The binder covers a mixed surface on its target, a bacterial DUF2188 domain-containing protein: exposed phenylalanine and leucine side chains, backbone groups open to hydrogen bonding, and scattered charges, spread over loops, strands and the end of a helix.

Target sequence: MEIVEIHSRDFWFKIVEFLQQNWALINVDESHKATIYFISDTSKVFDKITYSSKDEARNALRRNGFRRFAEDKEAQKFIDPPRPPYKIGNHPNGPRSSSGKFWLS

Starting nanobody (VHH): EVQLVESGGGLVQTGDSLRLSCAASGSVSISSNTAWFRQAPGKQRELVARVLASGRENYADFAKVRFTISRDTAKQTVYLQMSSLRPEDTAVYYCAVYEDFYKYWGQGTQVTVSS

Residues are numbered sequentially along each chain, not by an antibody scheme. Of the nanobody's three binding loops, CDR1 meets target Leu19 and Asp41, CDR2 covers target Phe18, Leu19 and Gln76 to Asp80, and CDR3 reaches from target Glu17 to Lys44 and Pro92. All structures, and all verdicts on whether a change helps, harms or preserves binding, are computed rather than measured.

## Design 1

What does A53V/Y98R do to the starting nanobody?

It is predicted to diminish binding. Binder Tyr98 originally lies against target Leu19 and hydrogen-bonds to target Gln20, while binder Ala53 only grazes target Asp41. The variant cannot be placed reliably, so its contacts offer no explanation. The start remains the best design so far.

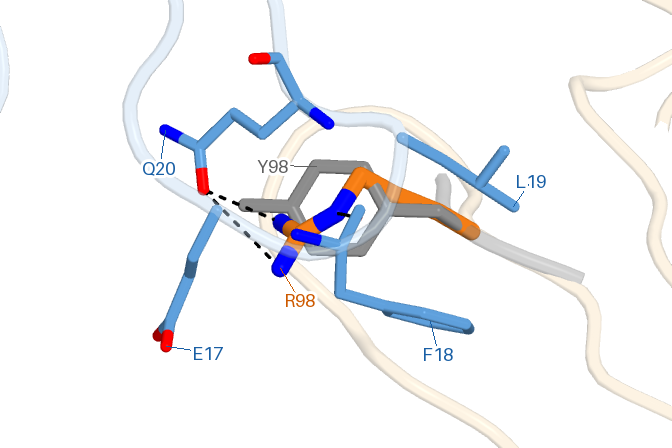
Y98R near target Glu17, Leu19 and Gln20, with the old side chain gray, the new one orange and target residues blue. These views use one predicted model apiece and draw its polar contacts as dashes; the text goes by what most predictions agree on, which may be fewer bonds.

## Design 2

How does N33G/R50Q/S54T compare with the start?

Predicted affinity is much lower. The original binder side chains all form hydrogen bonds: Asn33 to target Leu19 and Asp41, Arg50 to the target's Phe18 backbone, and Ser54 to target Asp80. The new arrangement is uncertain, but glycine has no side chain to bond with, and glutamine may fall short.

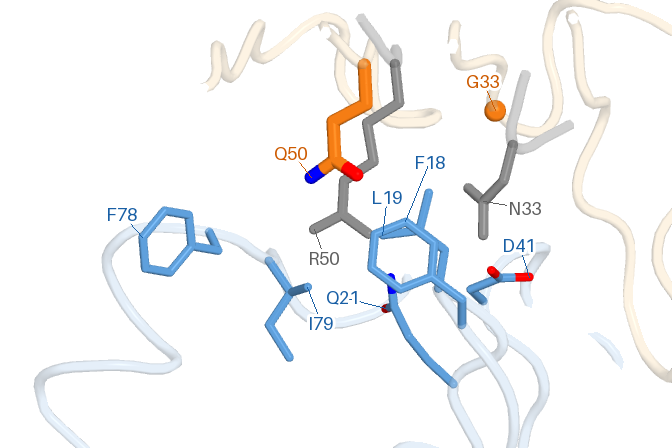
R50Q/N33G beside target Phe18, Leu19 and Asp41.

## Design 3

What follows from rearranging charges with R50V/R56T/D100R?

These changes are predicted to diminish binding sharply. Binder Arg56 normally forms a salt bridge with target Asp80, as binder Asp100 does with target Lys44. No dependable complex emerges, plausibly because both pairs are lost and a positive charge would now face the lysine.

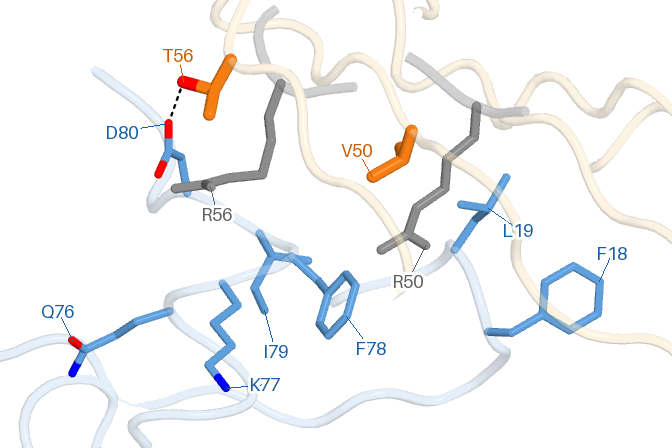
R50V/R56T with target Phe18, Leu19 and Gln76 to Asp80.

## Design 4

How do two tryptophans, R56W/N58W, fare in CDR2?

The design has far lower predicted affinity, and no clear binding position. Binder Arg56 and Asn58 both rest on target Phe78. Tryptophan could suit an aromatic neighbor, but it cannot replace the arginine's salt bridge and probably forfeits its hydrogen bonds to the backbone of target Gln76 and Lys77.

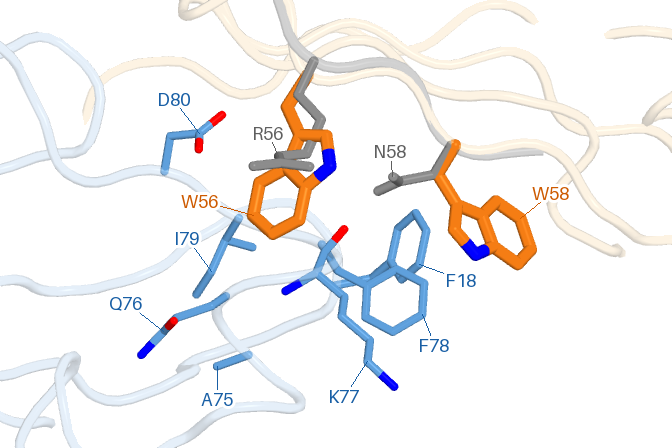
R56W/N58W, laid onto the earlier pose, near target Lys77, Phe78 and Asp80.

## Design 5

What is the effect of N33I/Y98F/D100H/F101S?

Predicted affinity is much lower. Binder Phe101 ordinarily nestles against target Phe46, His91 and Pro92, a space serine is unlikely to fill. The other changes remove or alter hydrogen-bonding groups. Without a trustworthy model of the variant, the blame cannot be divided.

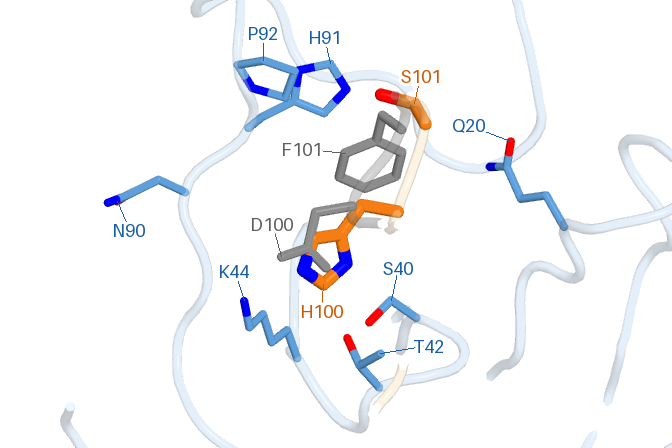
F101S/D100H, overlaid on the earlier pose, with target Thr42, Lys44, His91 and Pro92.

## Design 6

Does the nonpolar set N33A/A53V/D100V raise or lower predicted affinity?

It is predicted to diminish binding greatly. Alanine cannot reproduce binder Asn33's hydrogen bonds, and valine cannot keep binder Asp100's side-chain pairing with target Lys44. Those losses are a likely cause, though the new contacts are unresolved.

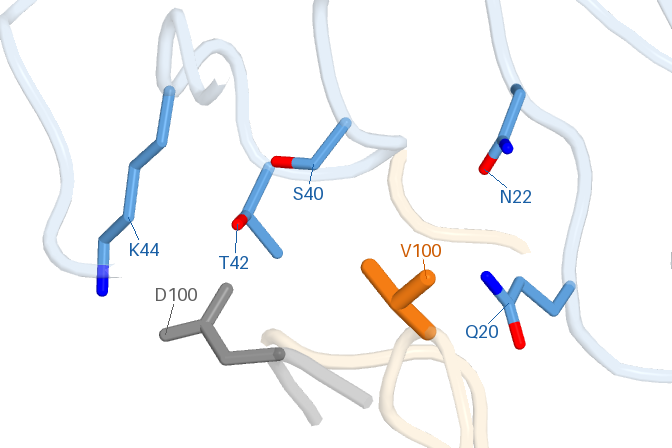
D100V, superimposed on the earlier pose, near target Ser40, Thr42 and Lys44.

## Design 7

What happens with the charged side chains of S32D/N33R/N58K/D100R?

Predicted affinity ends up far lower, with no settled placement. Binder Ser32 hardly meets the target, but Asn33, Asn58 and Asp100 all engage it. Arginine may be too long for position 33, and at position 100 it could repel target Lys44.

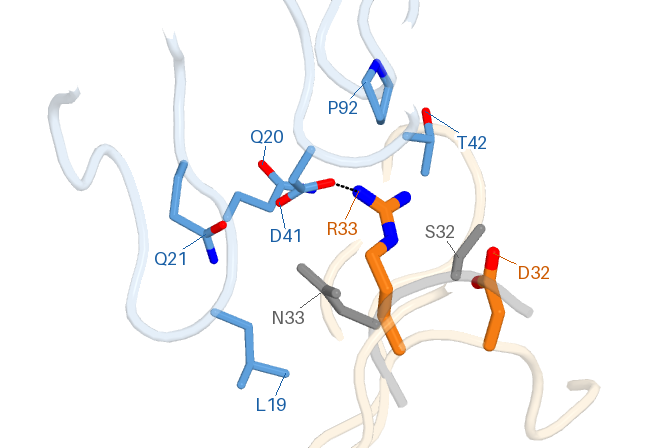
N33R/S32D beside target Leu19, Asp41 and Thr42.

## Design 8

Where does S32N/Y98R/K103T stand against the start?

It is predicted to boost binding and becomes the best design so far. Binder Arg98 keeps tyrosine's packing against target Leu19 and Gln20 and adds a salt bridge to target Asp41. Binder Thr103 gives up lysine's bridge to target Glu17, while binder Asn32 stays peripheral. Elsewhere, binder Arg50 gains contact with target Phe78, and binder Asn33 loses its hydrogen bonds.

The new bridge may help, but Y98R also appears in design 1, so its value seems to depend on the accompanying changes.

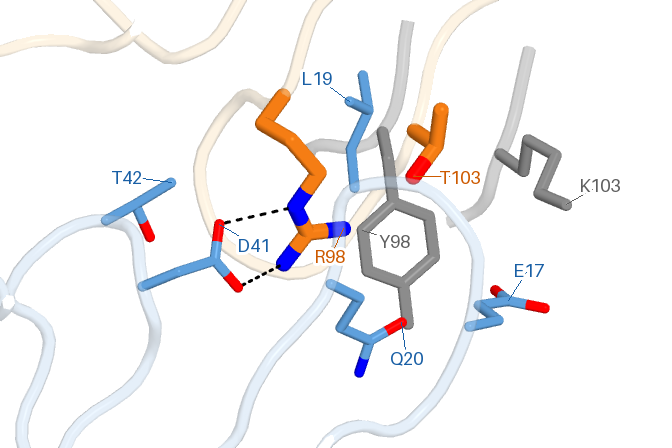
Y98R/K103T with target Glu17, Leu19, Gln20 and Asp41.

## Design 9

What does adding S54D/N58Y/E99S to design 8 do?

It leaves predicted affinity much lower. Binder Ser54 hydrogen-bonds to target Asp80, so aspartate there would bring like charges together. Tyrosine might also crowd target Phe78, where binder Asn58 sits. Both ideas are inferences, since the variant's position is uncertain.

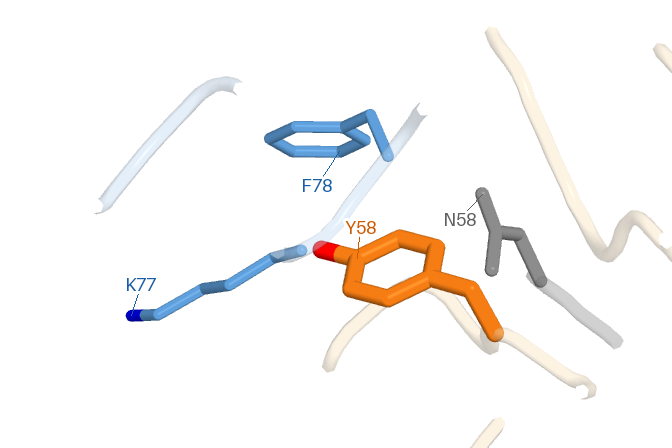
N58Y next to target Lys77 and Phe78.

## Design 10

How does design 8 respond to L52I/S54G/F101Y?

The set is predicted to diminish binding severely, and yields no reliable complex. Binder Leu52 leans on target Ile79 and Asp80, and binder Phe101 is closely surrounded by residues including target Ser40, Phe46 and His91. Even altered branching or an extra hydroxyl may fit poorly, while glycine removes serine's bond to target Asp80.

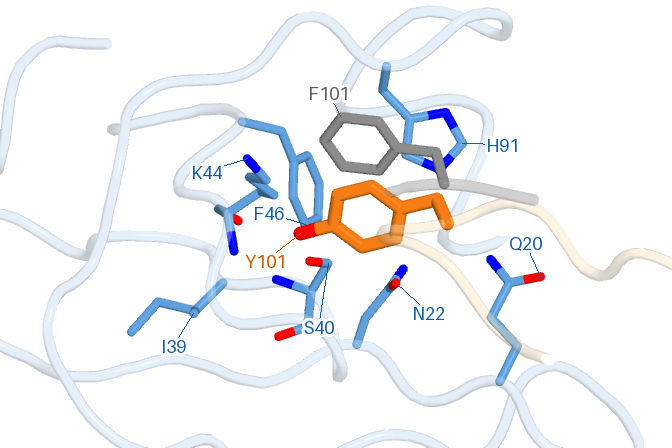
F101Y, laid onto the earlier pose, among target Ser40, Lys44, Phe46 and His91.

## Design 11

What comes of S54R/D100E/Y102F?

Far lower predicted affinity results. Arginine could in principle pair with target Asp80, glutamate with target Lys44, and phenylalanine could keep tyrosine's contact with target Pro92. Yet no convincing arrangement appears, suggesting that length matters at binder position 54 or 100.

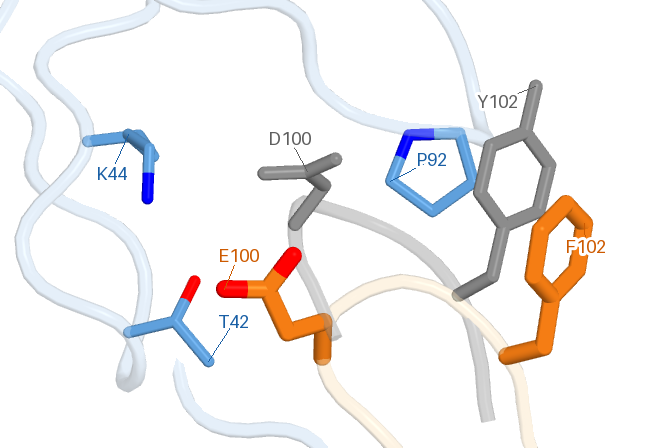
D100E/Y102F with target Thr42, Lys44 and Pro92.

## Design 12

Which way does I30V/A53V/R56K/Y102E move predicted affinity?

It is much lower. In design 8, binder Arg56 bonds to the backbone of target Gln76, Lys77 and Ile79 while bridging to target Asp80. Lysine retains the charge but lacks arginine's broad hydrogen-bonding head. That may be the cost, though the change is not isolated and the new contacts are unknown.

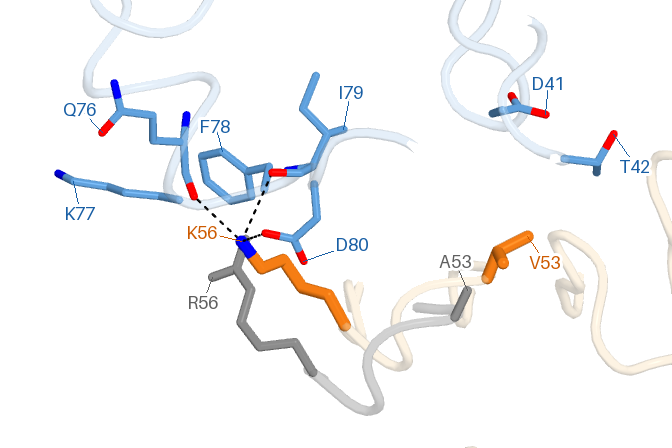
R56K/A53V near target Asp41, Thr42 and Gln76 to Asp80.

## Design 13

How does N33L/L52R/R98I fare?

It is predicted to diminish binding steeply. Isoleucine cannot keep binder Arg98's bridge to target Asp41, and arginine puts a charge where binder Leu52 meets the nonpolar target Ile79. Either could contribute, but the modelled complex is too uncertain to tell.

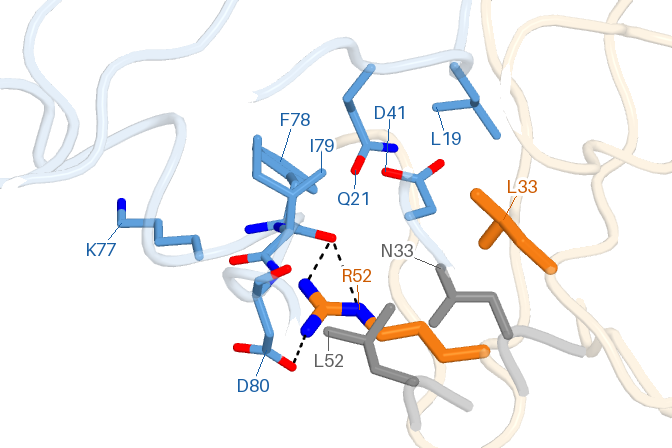
L52R/N33L beside target Leu19, Asp41, Ile79 and Asp80.

## Design 14

What do two valines, T34V/A53V, do to design 8?

Predicted affinity is higher, making this the best design so far. Neither binder position has steady contact beforehand; now Val34 brushes target Leu19, and Val53 brushes target Asp41 and Thr42. Binder Asn33 regains its bonds to target Leu19 and Asp41, although binder Arg50 loses contact with target Phe78.

The benefit may be indirect, through positioning of the loops. Since A53V also occurs in designs 1, 6 and 12, it cannot take the credit alone.

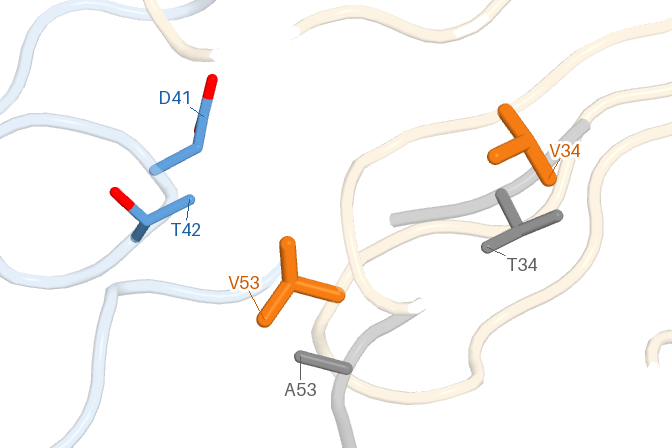
A53V/T34V with target Asp41 and Thr42.

## Design 15

What if design 14 takes on N33R/S54F/R98Y?

Its predicted affinity is then far lower, with no credible bound position. Bulky replacements probably disrupt the hydrogen bonds of binder Asn33 and Ser54. Restoring tyrosine also removes binder Arg98's salt bridge, which in design 14 runs to target Glu17.

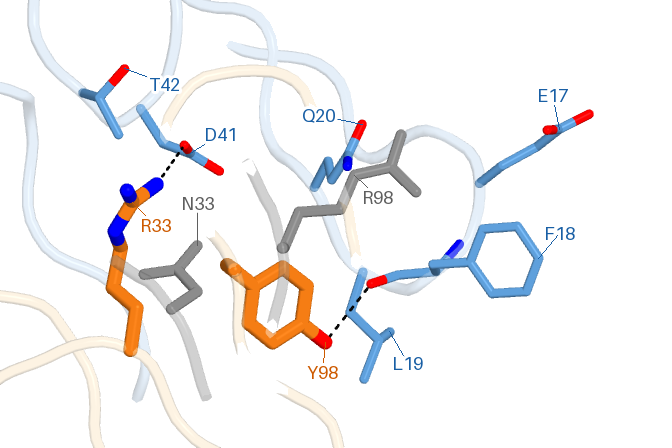
R98Y/N33R near target Glu17, Leu19, Gln20 and Asp41.

## Design 16

How does I30V/R98S/E99D/Y102E compare with design 14?

It is predicted to boost binding, and carries forward as the best design so far. Binder Ser98 trades arginine's contacts with target Glu17 and Gln20 for a hydrogen bond to the target's Leu19 backbone. Binder Val30 and Asp99 make no steady contact, and Glu102 only skims target Gln20.

Binder Asp100 gains a backbone hydrogen bond to target Gln20 and contact with target Ser40, despite nearing the like-charged target Asp41. Perhaps CDR3 settles more closely, though no single change is isolated.

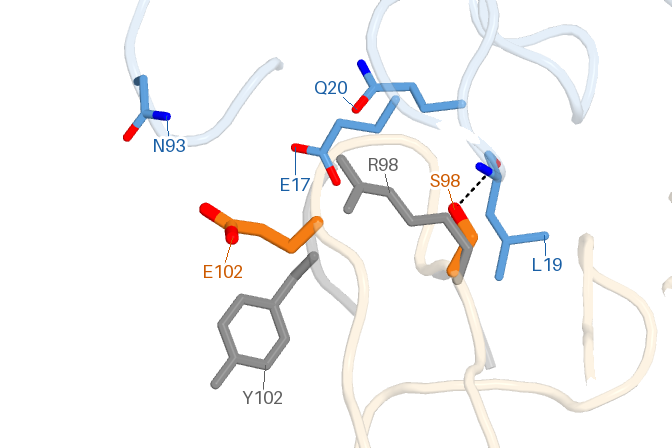
R98S/Y102E with target Glu17, Leu19 and Gln20.

## Design 17

What does R50A/D100E do to design 16?

The pair is predicted to diminish binding greatly. Binder Ala50 loses arginine's bond to the target's Phe18 backbone and scarcely reaches target Leu19. Binder Glu100 keeps the bridge to target Lys44 but loses aspartate's hydrogen bonds to target Ser40 and Thr42. Binder Phe101 also slips off target Ser40 and Phe46. Charge alone seems insufficient to preserve this network, though either change could drive the decline.

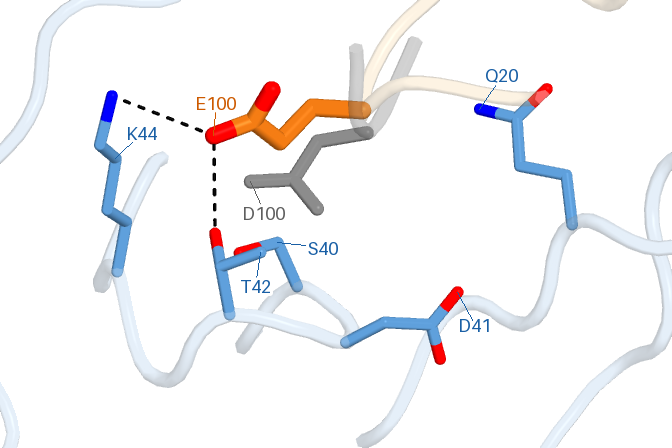
D100E among target Gln20, Ser40, Thr42 and Lys44.

## Design 18

What results from A35S/L52F/S98T?

Predicted affinity is much lower than for design 16. Binder Ala35 and Ser98 both touch target Leu19, and binder Leu52 touches target Ile79. Added polarity or bulk may spoil these fits, but no reliable structure confirms it.

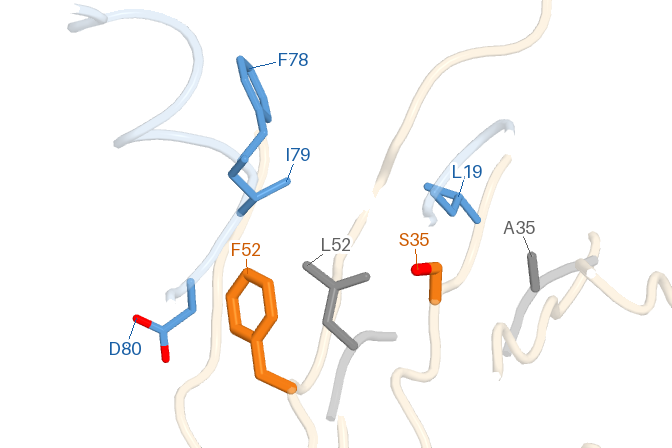
L52F/A35S near target Leu19, Phe78 and Ile79.

## What the target favors

Design 16 is the best overall, with far higher predicted affinity than the start. It carries I30V/S32N/T34V/A53V/Y98S/E99D/Y102E/K103T.

Final sequence: EVQLVESGGGLVQTGDSLRLSCAASGSVSVSNNVAWFRQAPGKQRELVARVLVSGRENYADFAKVRFTISRDTAKQTVYLQMSSLRPEDTAVYYCAVSDDFETYWGQGTQVTVSS

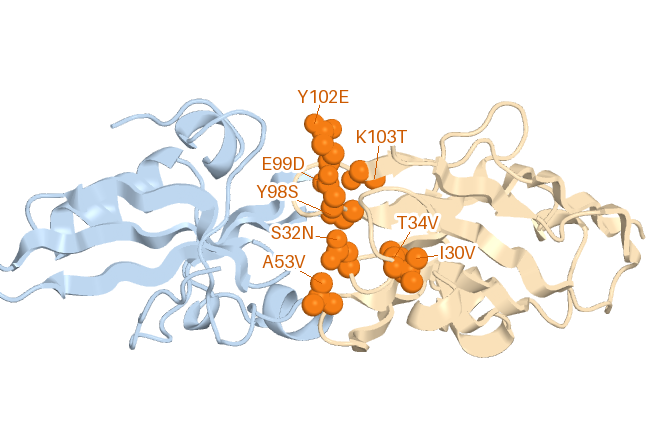
The whole final complex, with the target pale blue, the binder pale orange and side chains that differ from the start as orange spheres.

The predictions favor keeping the central contacts and adjusting their surroundings, though grouped changes make each position's preference an inference. Around target Phe18 and Leu19, they favor hydrogen bonds to the backbone from binder Asn33, Arg50 and Ser98, with packing from the binder's small Ala35 and aromatic Phe37. Along target Gln76 to Asp80, they favor the binder's aliphatic Leu52, compact polar Ser54 and Asn58, and Arg56 for both charge and backbone bonds. In CDR3, they favor short, acidic Asp100 against target Ser40, Thr42 and Lys44, and Phe101's plain ring against target Phe46, His91 and Pro92.

Binder position 98 accepts varied chemistry depending on context, and positions 30, 32, 34, 53, 99, 102 and 103 offer room to adjust. The predictions argue against enlarging binder residues 33, 54 or 58, replacing the arginines at 50 and 56, or altering the charge or length of Asp100.